A helical minibinder against a phosphatase-family enzyme

A surface built largely from alanine and leucine poses a problem in recognition: its side chains offer no hydrogen bonds, so a partner must read it mainly by shape. The site considered here, on a fructose-1,6-bisphosphatase/inositol monophosphatase family enzyme from Paenibacillus rhizosphaerae, was such a patch of helices, bordered by serine, tyrosine, arginine and glutamate.

Target sequence: MAQKTKLADALLVTAPPNKGEKGPENVRLTAWSTGKLLPETTVIRMLGSVALQMAYVACGRMDAYWEHGQEVYDWMAGALLIEEAGGIATDMDGGPFTWGASGVIAGSRELCSGITGVLGY

The starting binder, 68 residues long: QSLRELMDELIEEFDRIMEDKSKSMRERVREAAAEMIDRAEGREPDEEFEEFMAELFGRMIERIRKLR

Structure prediction before any mutation:
Amino acid sequence: MAQKTKLADALLVTAPPNKGEKGPENVRLTAWSTGKLLPETTVIRMLGSVALQMAYVACGRMDAYWEHGQEVYDWMAGALLIEEAGGIATDMDGGPFTWGASGVIAGSRELCSGITGVLGY
Amino acid sequence: QSLRELMDELIEEFDRIMEDKSKSMRERVREAAAEMIDRAEGREPDEEFEEFMAELFGRMIERIRKLR
Repeated sequence: MAQKTKLADALLVTAPPNKGEKGPENVRLTAWSTGKLLPETTVIRMLGSVALQMAYVACGRMDAYWEHGQEVYDWMAGALLIEEAGGIATDMDGGPFTWGASGVIAGSRELCSGITGVLGY
Repeated sequence: QSLRELMDELIEEFDRIMEDKSKSMRERVREAAAEMIDRAEGREPDEEFEEFMAELFGRMIERIRKLR
């Protein structure tokens, strides 16, 4: 897990959850959040695989992951791996990452807080 | 290389990494994640790949919990 604490120095990863009928809404949310975060960070990448991107965060090659939607099942194992690597995982508002979440933010505590703050949750 | 063969190899490497008691659990998990990325990169990220990754993470977490 990377030791970066400043969002301005962060390398972020995300994905637009385009599955099912919620796909278009989640894509719009991702476009919105990317627009808010991009001016505040070093780089944002979309690497195509949720699990792979969360592993990048766990190993410290990327700094934090975020994703809108309610795909808790898809995020659970990666979030646990990031926690074992010394990070945290939260809902978009910094609260518990549980069923009924509006998304996930995973990375260092400081970066997760920064992402929540920028997005206004 | 099939995903089953890759799974077996990654789990063996994970167990080997976890045996290095000179490193913290966090350091060992970071190394295991890096090894997984290095061996899994370049594969098509379809639904089968995502299921493979979820299973791999699950097996890694199970093993970590047994070491505590």

The binder faced the site with its second and third helices. Each round applied substitutions to the running best, initially the starting design, and only improvements were carried forward. All structures and changes in binding came from computed predictions of each variant's interface, and none was measured.

Round 1 combined Ile37Val and Phe57Arg. The binder's Ile37, in the second helix, had touched target Leu52, Ala55, Tyr56 and Cys59, while Phe57, in the third, had covered target Ala51, Ala55, Ala77, Gly78 and Leu81. In this variant, predicted recognition of the target was far poorer than in the running best. Val37 lost Cys59, and Arg57 kept only Ala51 and Ala77 while hydrogen bonding to the backbone of target Asp74. Binder Pro45 and Glu50 also lost contacts. A charge on so nonpolar a patch was probably costly, although the two substitutions were not separated.

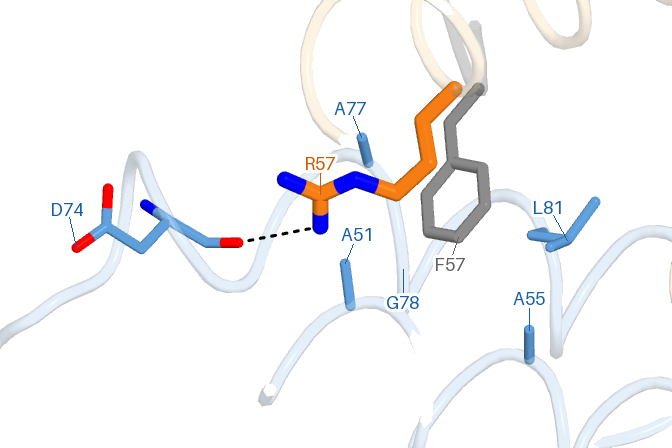
Phe57Arg near target Ala51, Asp74, Ala77 and Leu81, with the old side chain gray, the new one orange and target residues blue. The close-ups each come from a single predicted structure, whose polar contacts are dashed; the discussion ignores those that don't recur across predictions.

Round 2 tried Ile37Met alone, replacing the side chain that lay against target Leu52, Ala55, Tyr56 and Cys59. Its effect was to reduce predicted binding. Met37 retained all of these but Cys59. A long, flexible side chain may have suited the space less well than a compact, branched one.

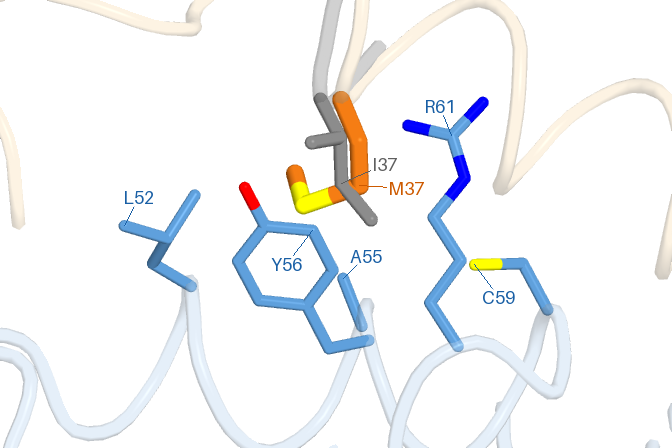
Ile37Met beside target Leu52, Ala55, Tyr56 and Cys59.

Round 3 paired Val29Ile with Met60Gln. Val29, in the binder's second helix, had rested on target Leu81, Glu84 and Ala85, whereas Met60, in the third, had only grazed Leu81. With both changes, the complex was expected to form less readily. Ile29 lost Leu81, and Gln60 remained marginal. The added bulk at position 29 may have fitted poorly, but the polar glutamine could also have contributed.

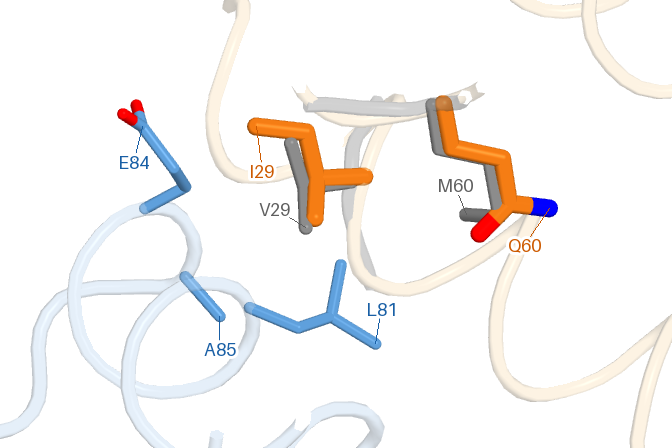
Val29Ile and Met60Gln with target Leu81, Glu84 and Ala85.

Round 4 brought together Val29Leu and Ile37Val, altering the residue on target Leu81, Glu84 and Ala85 and the one on target Leu52, Ala55, Tyr56 and Cys59. With these installed, the design was predicted to be a far inferior binder. Leu29 reached only Glu84, and Val37 only Ala55 and Tyr56. Packing thus thinned at both places along the second helix, possibly because leucine could not sit where valine had.

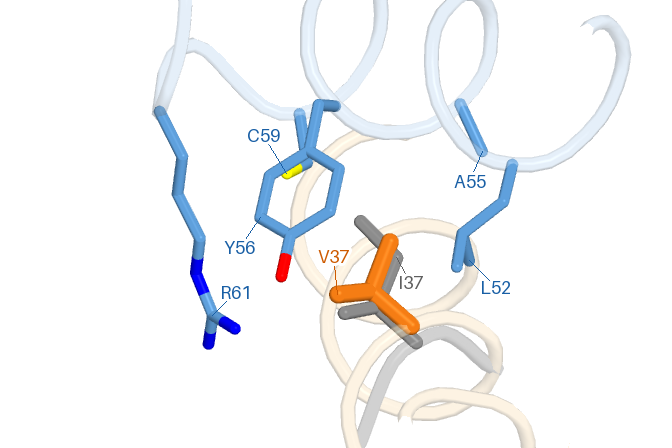
Ile37Val against target Leu52, Ala55, Tyr56 and Cys59.

Round 5 made Phe57Trp, enlarging the ring that covered target Ala51, Ala55, Ala77, Gly78 and Leu81. Under this substitution, computed affinity moved downward. Trp57 formed a hydrogen bond to the Ala51 backbone but lost Gly78. Binder Ile37 also left target Cys59, and binder Pro45 left target Gly48 and Ser49, suggesting that the larger ring had shifted the binder on the site.

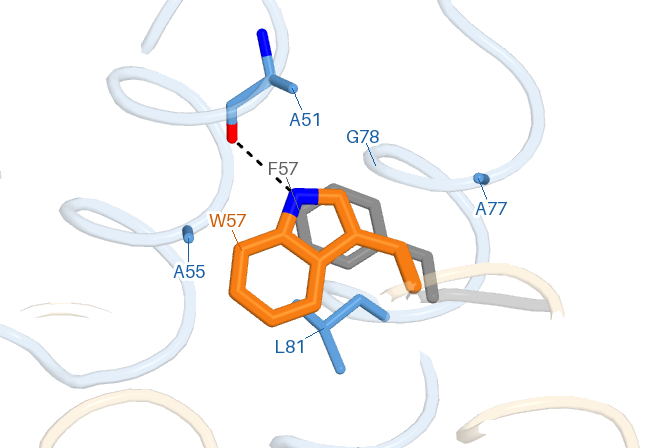
Phe57Trp among target Ala51, Ala55, Ala77, Gly78 and Leu81.

Round 6 introduced Arg26Leu and Arg30Pro into the second helix, where Arg26 had touched target Ala85 and Gly86, and Arg30 target Met1. Modelled recognition of the target was about equal to that of the running best. Leu26 kept Ala85, while Pro30 lay against target Cys59 and Ala85. Neither arginine appeared indispensable, though opposing effects could have cancelled.

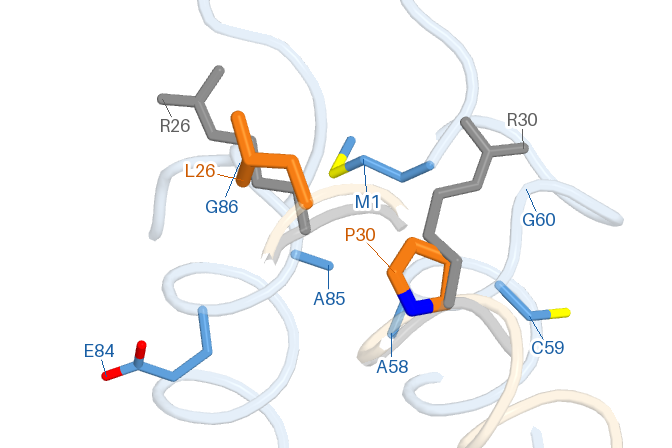
Arg26Leu and Arg30Pro near target Met1, Cys59, Ala85 and Gly86.

Round 7 tested Arg26Trp at the position bordering target Ala85 and Gly86. What this did was reduce predicted binding. Trp26 touched the same residues as the arginine, so the contacts did not explain the decline.

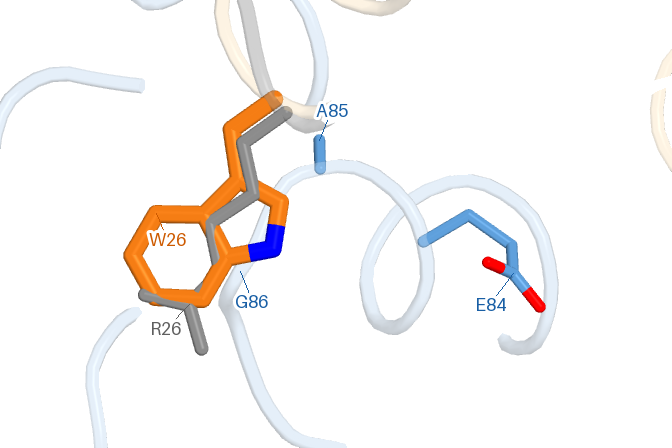
Arg26Trp beside target Glu84, Ala85 and Gly86.

Round 8 made Arg30Lys, conserving the positive charge next to target Met1. After this exchange, the complex was expected to form about as readily as before. Lys30 still touched Met1, hydrogen bonded to its backbone and reached target Cys59. Such additions at the rim probably counted for little, since water competes for exposed hydrogen bonds.

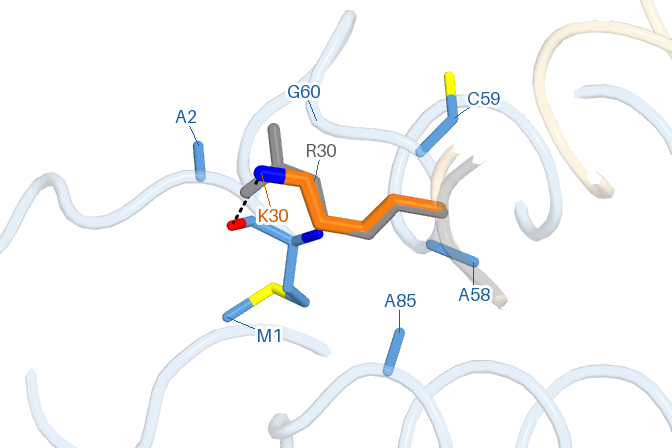
Arg30Lys with target Met1, Ala2 and Cys59.

Round 9 combined Ile37Trp and Phe49Tyr. Binder Ile37 had sat against target Leu52, Ala55, Tyr56 and Cys59, and Phe49, in the third helix, had just brushed target Ser49. With both in place, the design was predicted to be a much inferior binder. It could not be placed reliably on the target, leaving no new contacts to interpret. Crowding by tryptophan was a plausible cause, though not an isolated one.

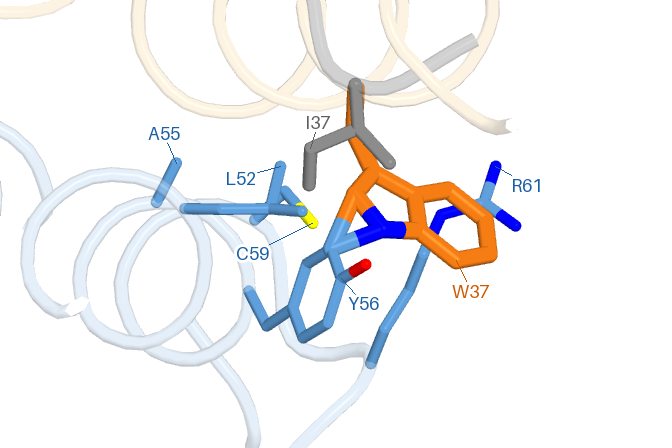
Ile37Trp with target Leu52, Ala55, Tyr56 and Cys59.

Round 10 joined Arg30Tyr, next to target Met1, with Ile61Val, which shortened a third-helix residue resting on target Leu80 and Leu81. Under this pair, computed affinity moved sharply downward. The geometry of the complex was too uncertain to read. Either a rigid ring at the rim or poorer coverage of the leucines might have been responsible.

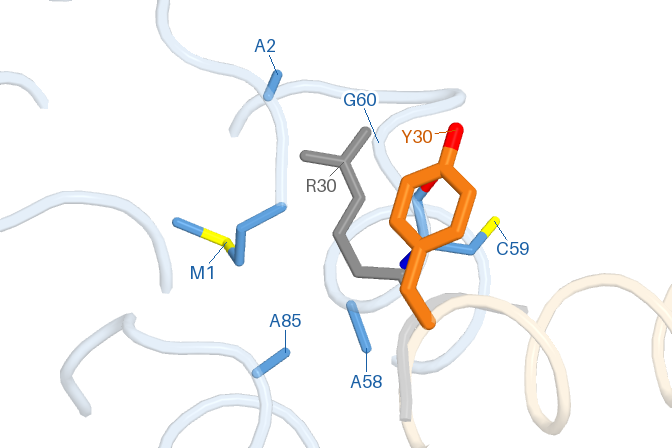
Arg30Tyr near target Met1, Ala58, Cys59 and Ala85.

Round 11 paired Arg26Lys, beside target Ala85 and Gly86, with Ile37Val, at the position touching target Leu52, Ala55, Tyr56 and Cys59. In this variant, predicted recognition improved, and both substitutions passed into a new running best. Lys26 kept the arginine's partners, while Val37 touched only Ala55 and Tyr56, so the contacts offered no clear reason for the gain. Since valine was evidently acceptable here, suspicion for the losses in rounds 1 and 4 fell mainly on Phe57Arg and Val29Leu.

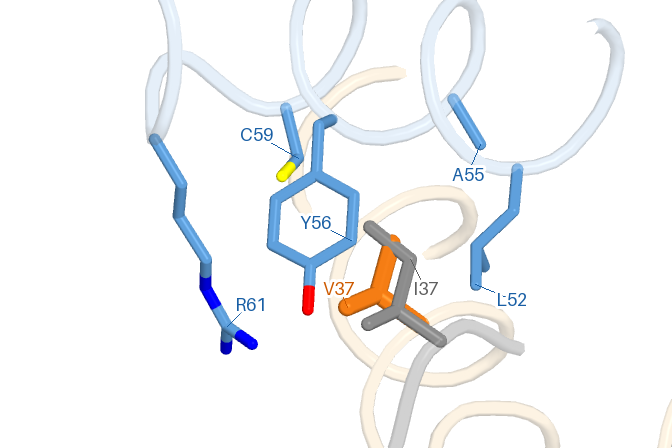
Ile37Val shown with target Leu52, Ala55, Tyr56, Cys59 and Arg61.

Round 12 applied Ala33Asp and Glu50Asp. The binder's Ala33, in the second helix, had nestled against target Ala58 and Cys59, and Glu50, in the third, had touched and hydrogen bonded to target Ser49. Together the changes greatly reduced predicted binding. No dependable arrangement of the complex emerged. Aspartate may have been too short at position 50 and too polar at position 33, but their shares could not be assigned.

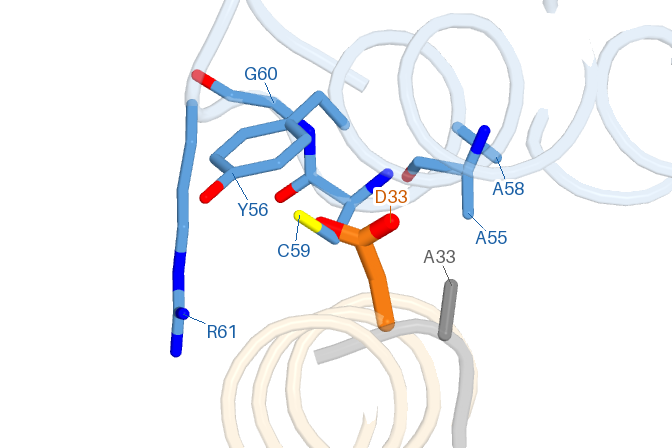
Ala33Asp, overlaid on the earlier design's pose, near target Ala55, Ala58 and Cys59.

Round 13 tried Met53Tyr in the third helix, where methionine had lain across target Ala51 and Leu52. With this change, the complex was expected to form less readily. Tyr53 made only faint contact with Ala51, although binder Glu50 gained a hydrogen bond to the backbone of target Val50. The rigid ring apparently could not follow the surface as methionine had.

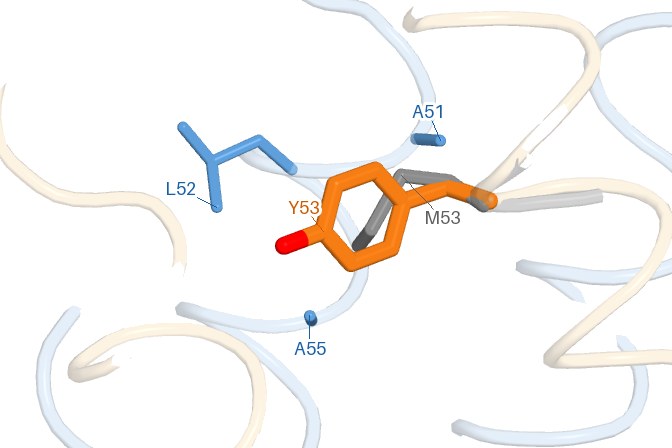
Met53Tyr beside target Ala51, Leu52 and Ala55.

Round 14 made Ala34Gly, removing a second-helix methyl group that had touched target Cys59. The result was predicted to be a roughly equivalent binder. The backbone of Gly34 hydrogen bonded to target Arg61, which may have offset the lost packing and glycine's weaker preference for helices.

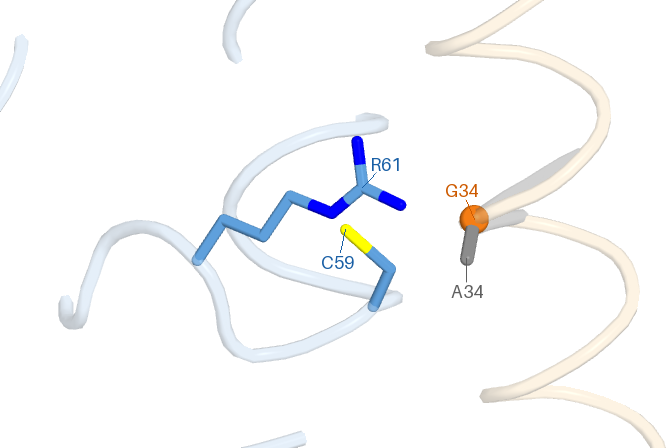
Ala34Gly with target Cys59 and Arg61.

Round 15 tested Met36Val at a second-helix position that, in the running best, only skimmed target Ala55 and Leu81. Under this substitution, computed affinity moved upward, and Val36 joined Lys26 and Val37 in the running best. The valine had no persistent contact with the target, so the benefit was presumably indirect. Removing a long side chain may have let its neighbours settle more comfortably.

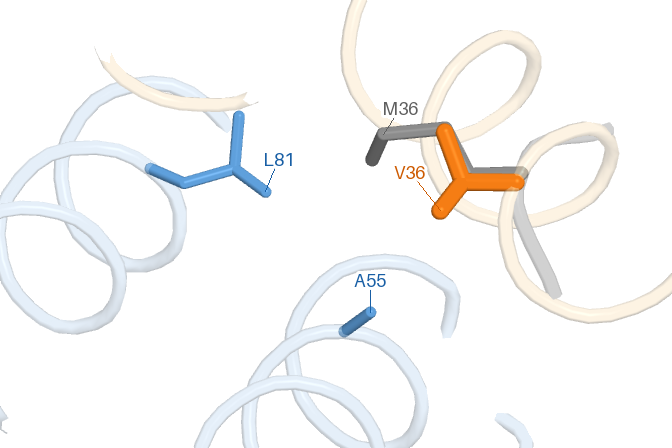
Met36Val near target Ala55 and Leu81.

Round 16 made Phe57Tyr, adding a hydroxyl to the ring on target Ala51, Ala55, Ala77, Gly78 and Leu81. Modelled recognition was about equal to that of the running best, so phenylalanine stayed. Tyr57 hydrogen bonded to the Ala51 backbone but lost Ala55, and binder Ile61 lost target Leu81. The polar gain seemed merely to balance the sacrificed packing.

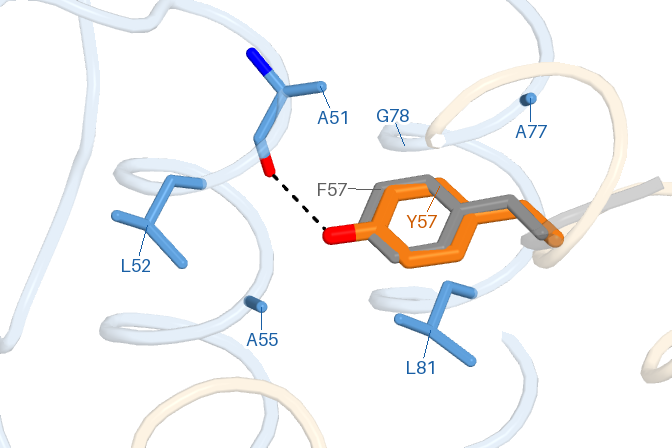
Phe57Tyr among target Ala51, Ala55, Ala77, Gly78 and Leu81.

Round 17 combined Val29Gln and Ala33Asp, replacing residues that lay against target Glu84 and Ala85 and target Ala58 and Cys59, respectively. Their net effect was to reduce predicted binding. Gln29 traded its packing for a hydrogen bond to the Glu84 backbone, while Asp33 kept its neighbours and added target Leu81. Binder Ile61 reached Glu84 and binder Arg65 formed a salt bridge with it, but binder Lys26 left target Ala85 and Gly86, and binder Arg30 left target Met1. Polar groups on this nonpolar face had probably unsettled the second helix.

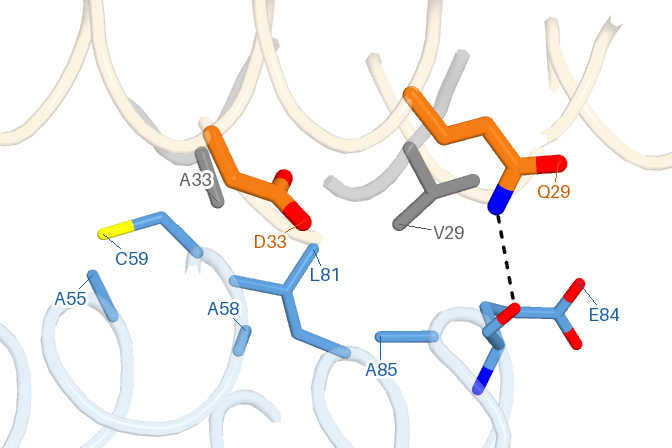
Val29Gln and Ala33Asp with target Ala58, Cys59, Leu81, Glu84 and Ala85.

Round 18 made Lys26Arg, restoring the original residue beside target Ala85 and Gly86. The complex was expected to form about as readily, and lysine was retained. Arginine touched the same residues. Their equivalence suggested that Ile37Val had supplied most of the gain in round 11, although this comparison was made with Val36 present.

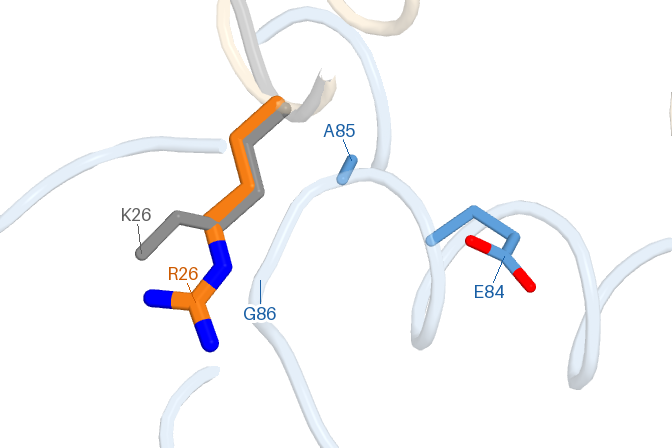
Lys26Arg beside target Glu84, Ala85 and Gly86.

Round 19 paired Val37Glu with Glu50Asp. The binder's valine had touched target Ala55 and Tyr56, and its Glu50 had hydrogen bonded to target Ser49. With these installed, the design was predicted to be a far inferior binder. Its position on the target could not be established. Burying a carboxylate at position 37 was a likely penalty, but Glu50Asp, shared with the large loss in round 12, was also suspect.

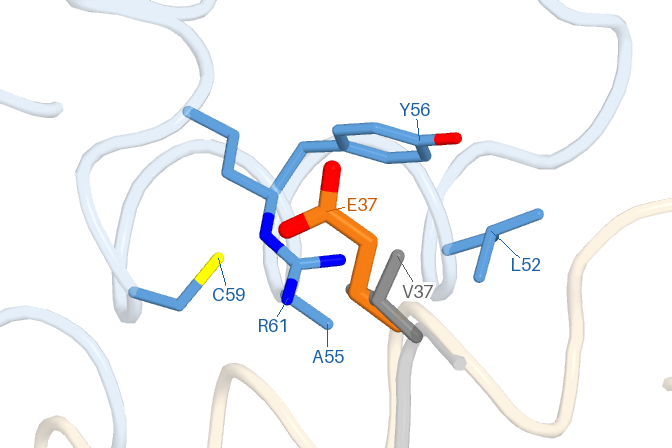
Val37Glu, overlaid on the earlier design's pose, near target Leu52, Ala55, Tyr56 and Cys59.

The best design overall was that of round 15, carrying Arg26Lys, Met36Val and Ile37Val. It was predicted to bind far better than the starting design, and its interface was modelled with confidence.

Final sequence: QSLRELMDELIEEFDRIMEDKSKSMKERVREAAAEVVDRAEGREPDEEFEEFMAELFGRMIERIRKLR

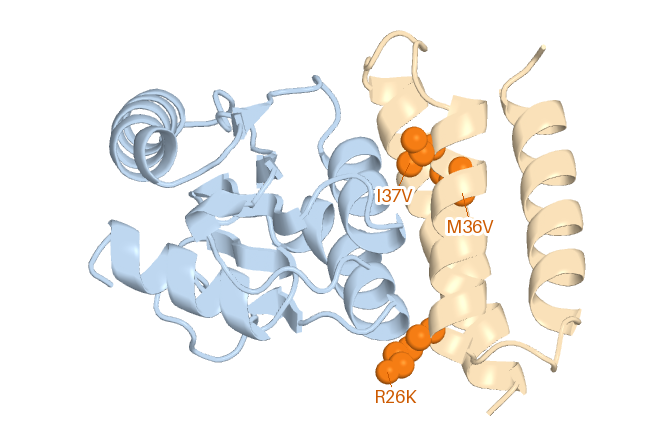
The final complex, with the target pale blue, the binder pale orange and the side chains changed from the start as orange spheres.

Against this target, the predictions favored a closely fitted nonpolar centre. On the binder's third helix, that meant phenylalanine, or equally tyrosine, at position 57 over target Ala51, Ala77, Gly78 and Leu81, and a flexible methionine at 53 over target Ala51 and Leu52, with Ile61 retained on target Leu80 and Leu81. On the second helix it meant small side chains: valine at 29 and 37, alanine at 33, alanine or glycine at 34, and valine just off the interface at 36.

Around this centre, binder Asp38 and Arg68 formed salt bridges with target Arg61 and Glu84, and binder Glu41 and Glu50 hydrogen bonded to target Tyr56 and Ser49, although none was tested alone. Binder positions 26 and 30 were more permissive, each accepting lysine or arginine. The predictions disfavored tryptophan at 26 or 57, tyrosine at 53, and variants with extra bulk at 29 or 37, a shortened acid at 50, or charge at 33, 37 or 57. A new hydrogen bond gained at the expense of nonpolar packing brought no predicted advantage.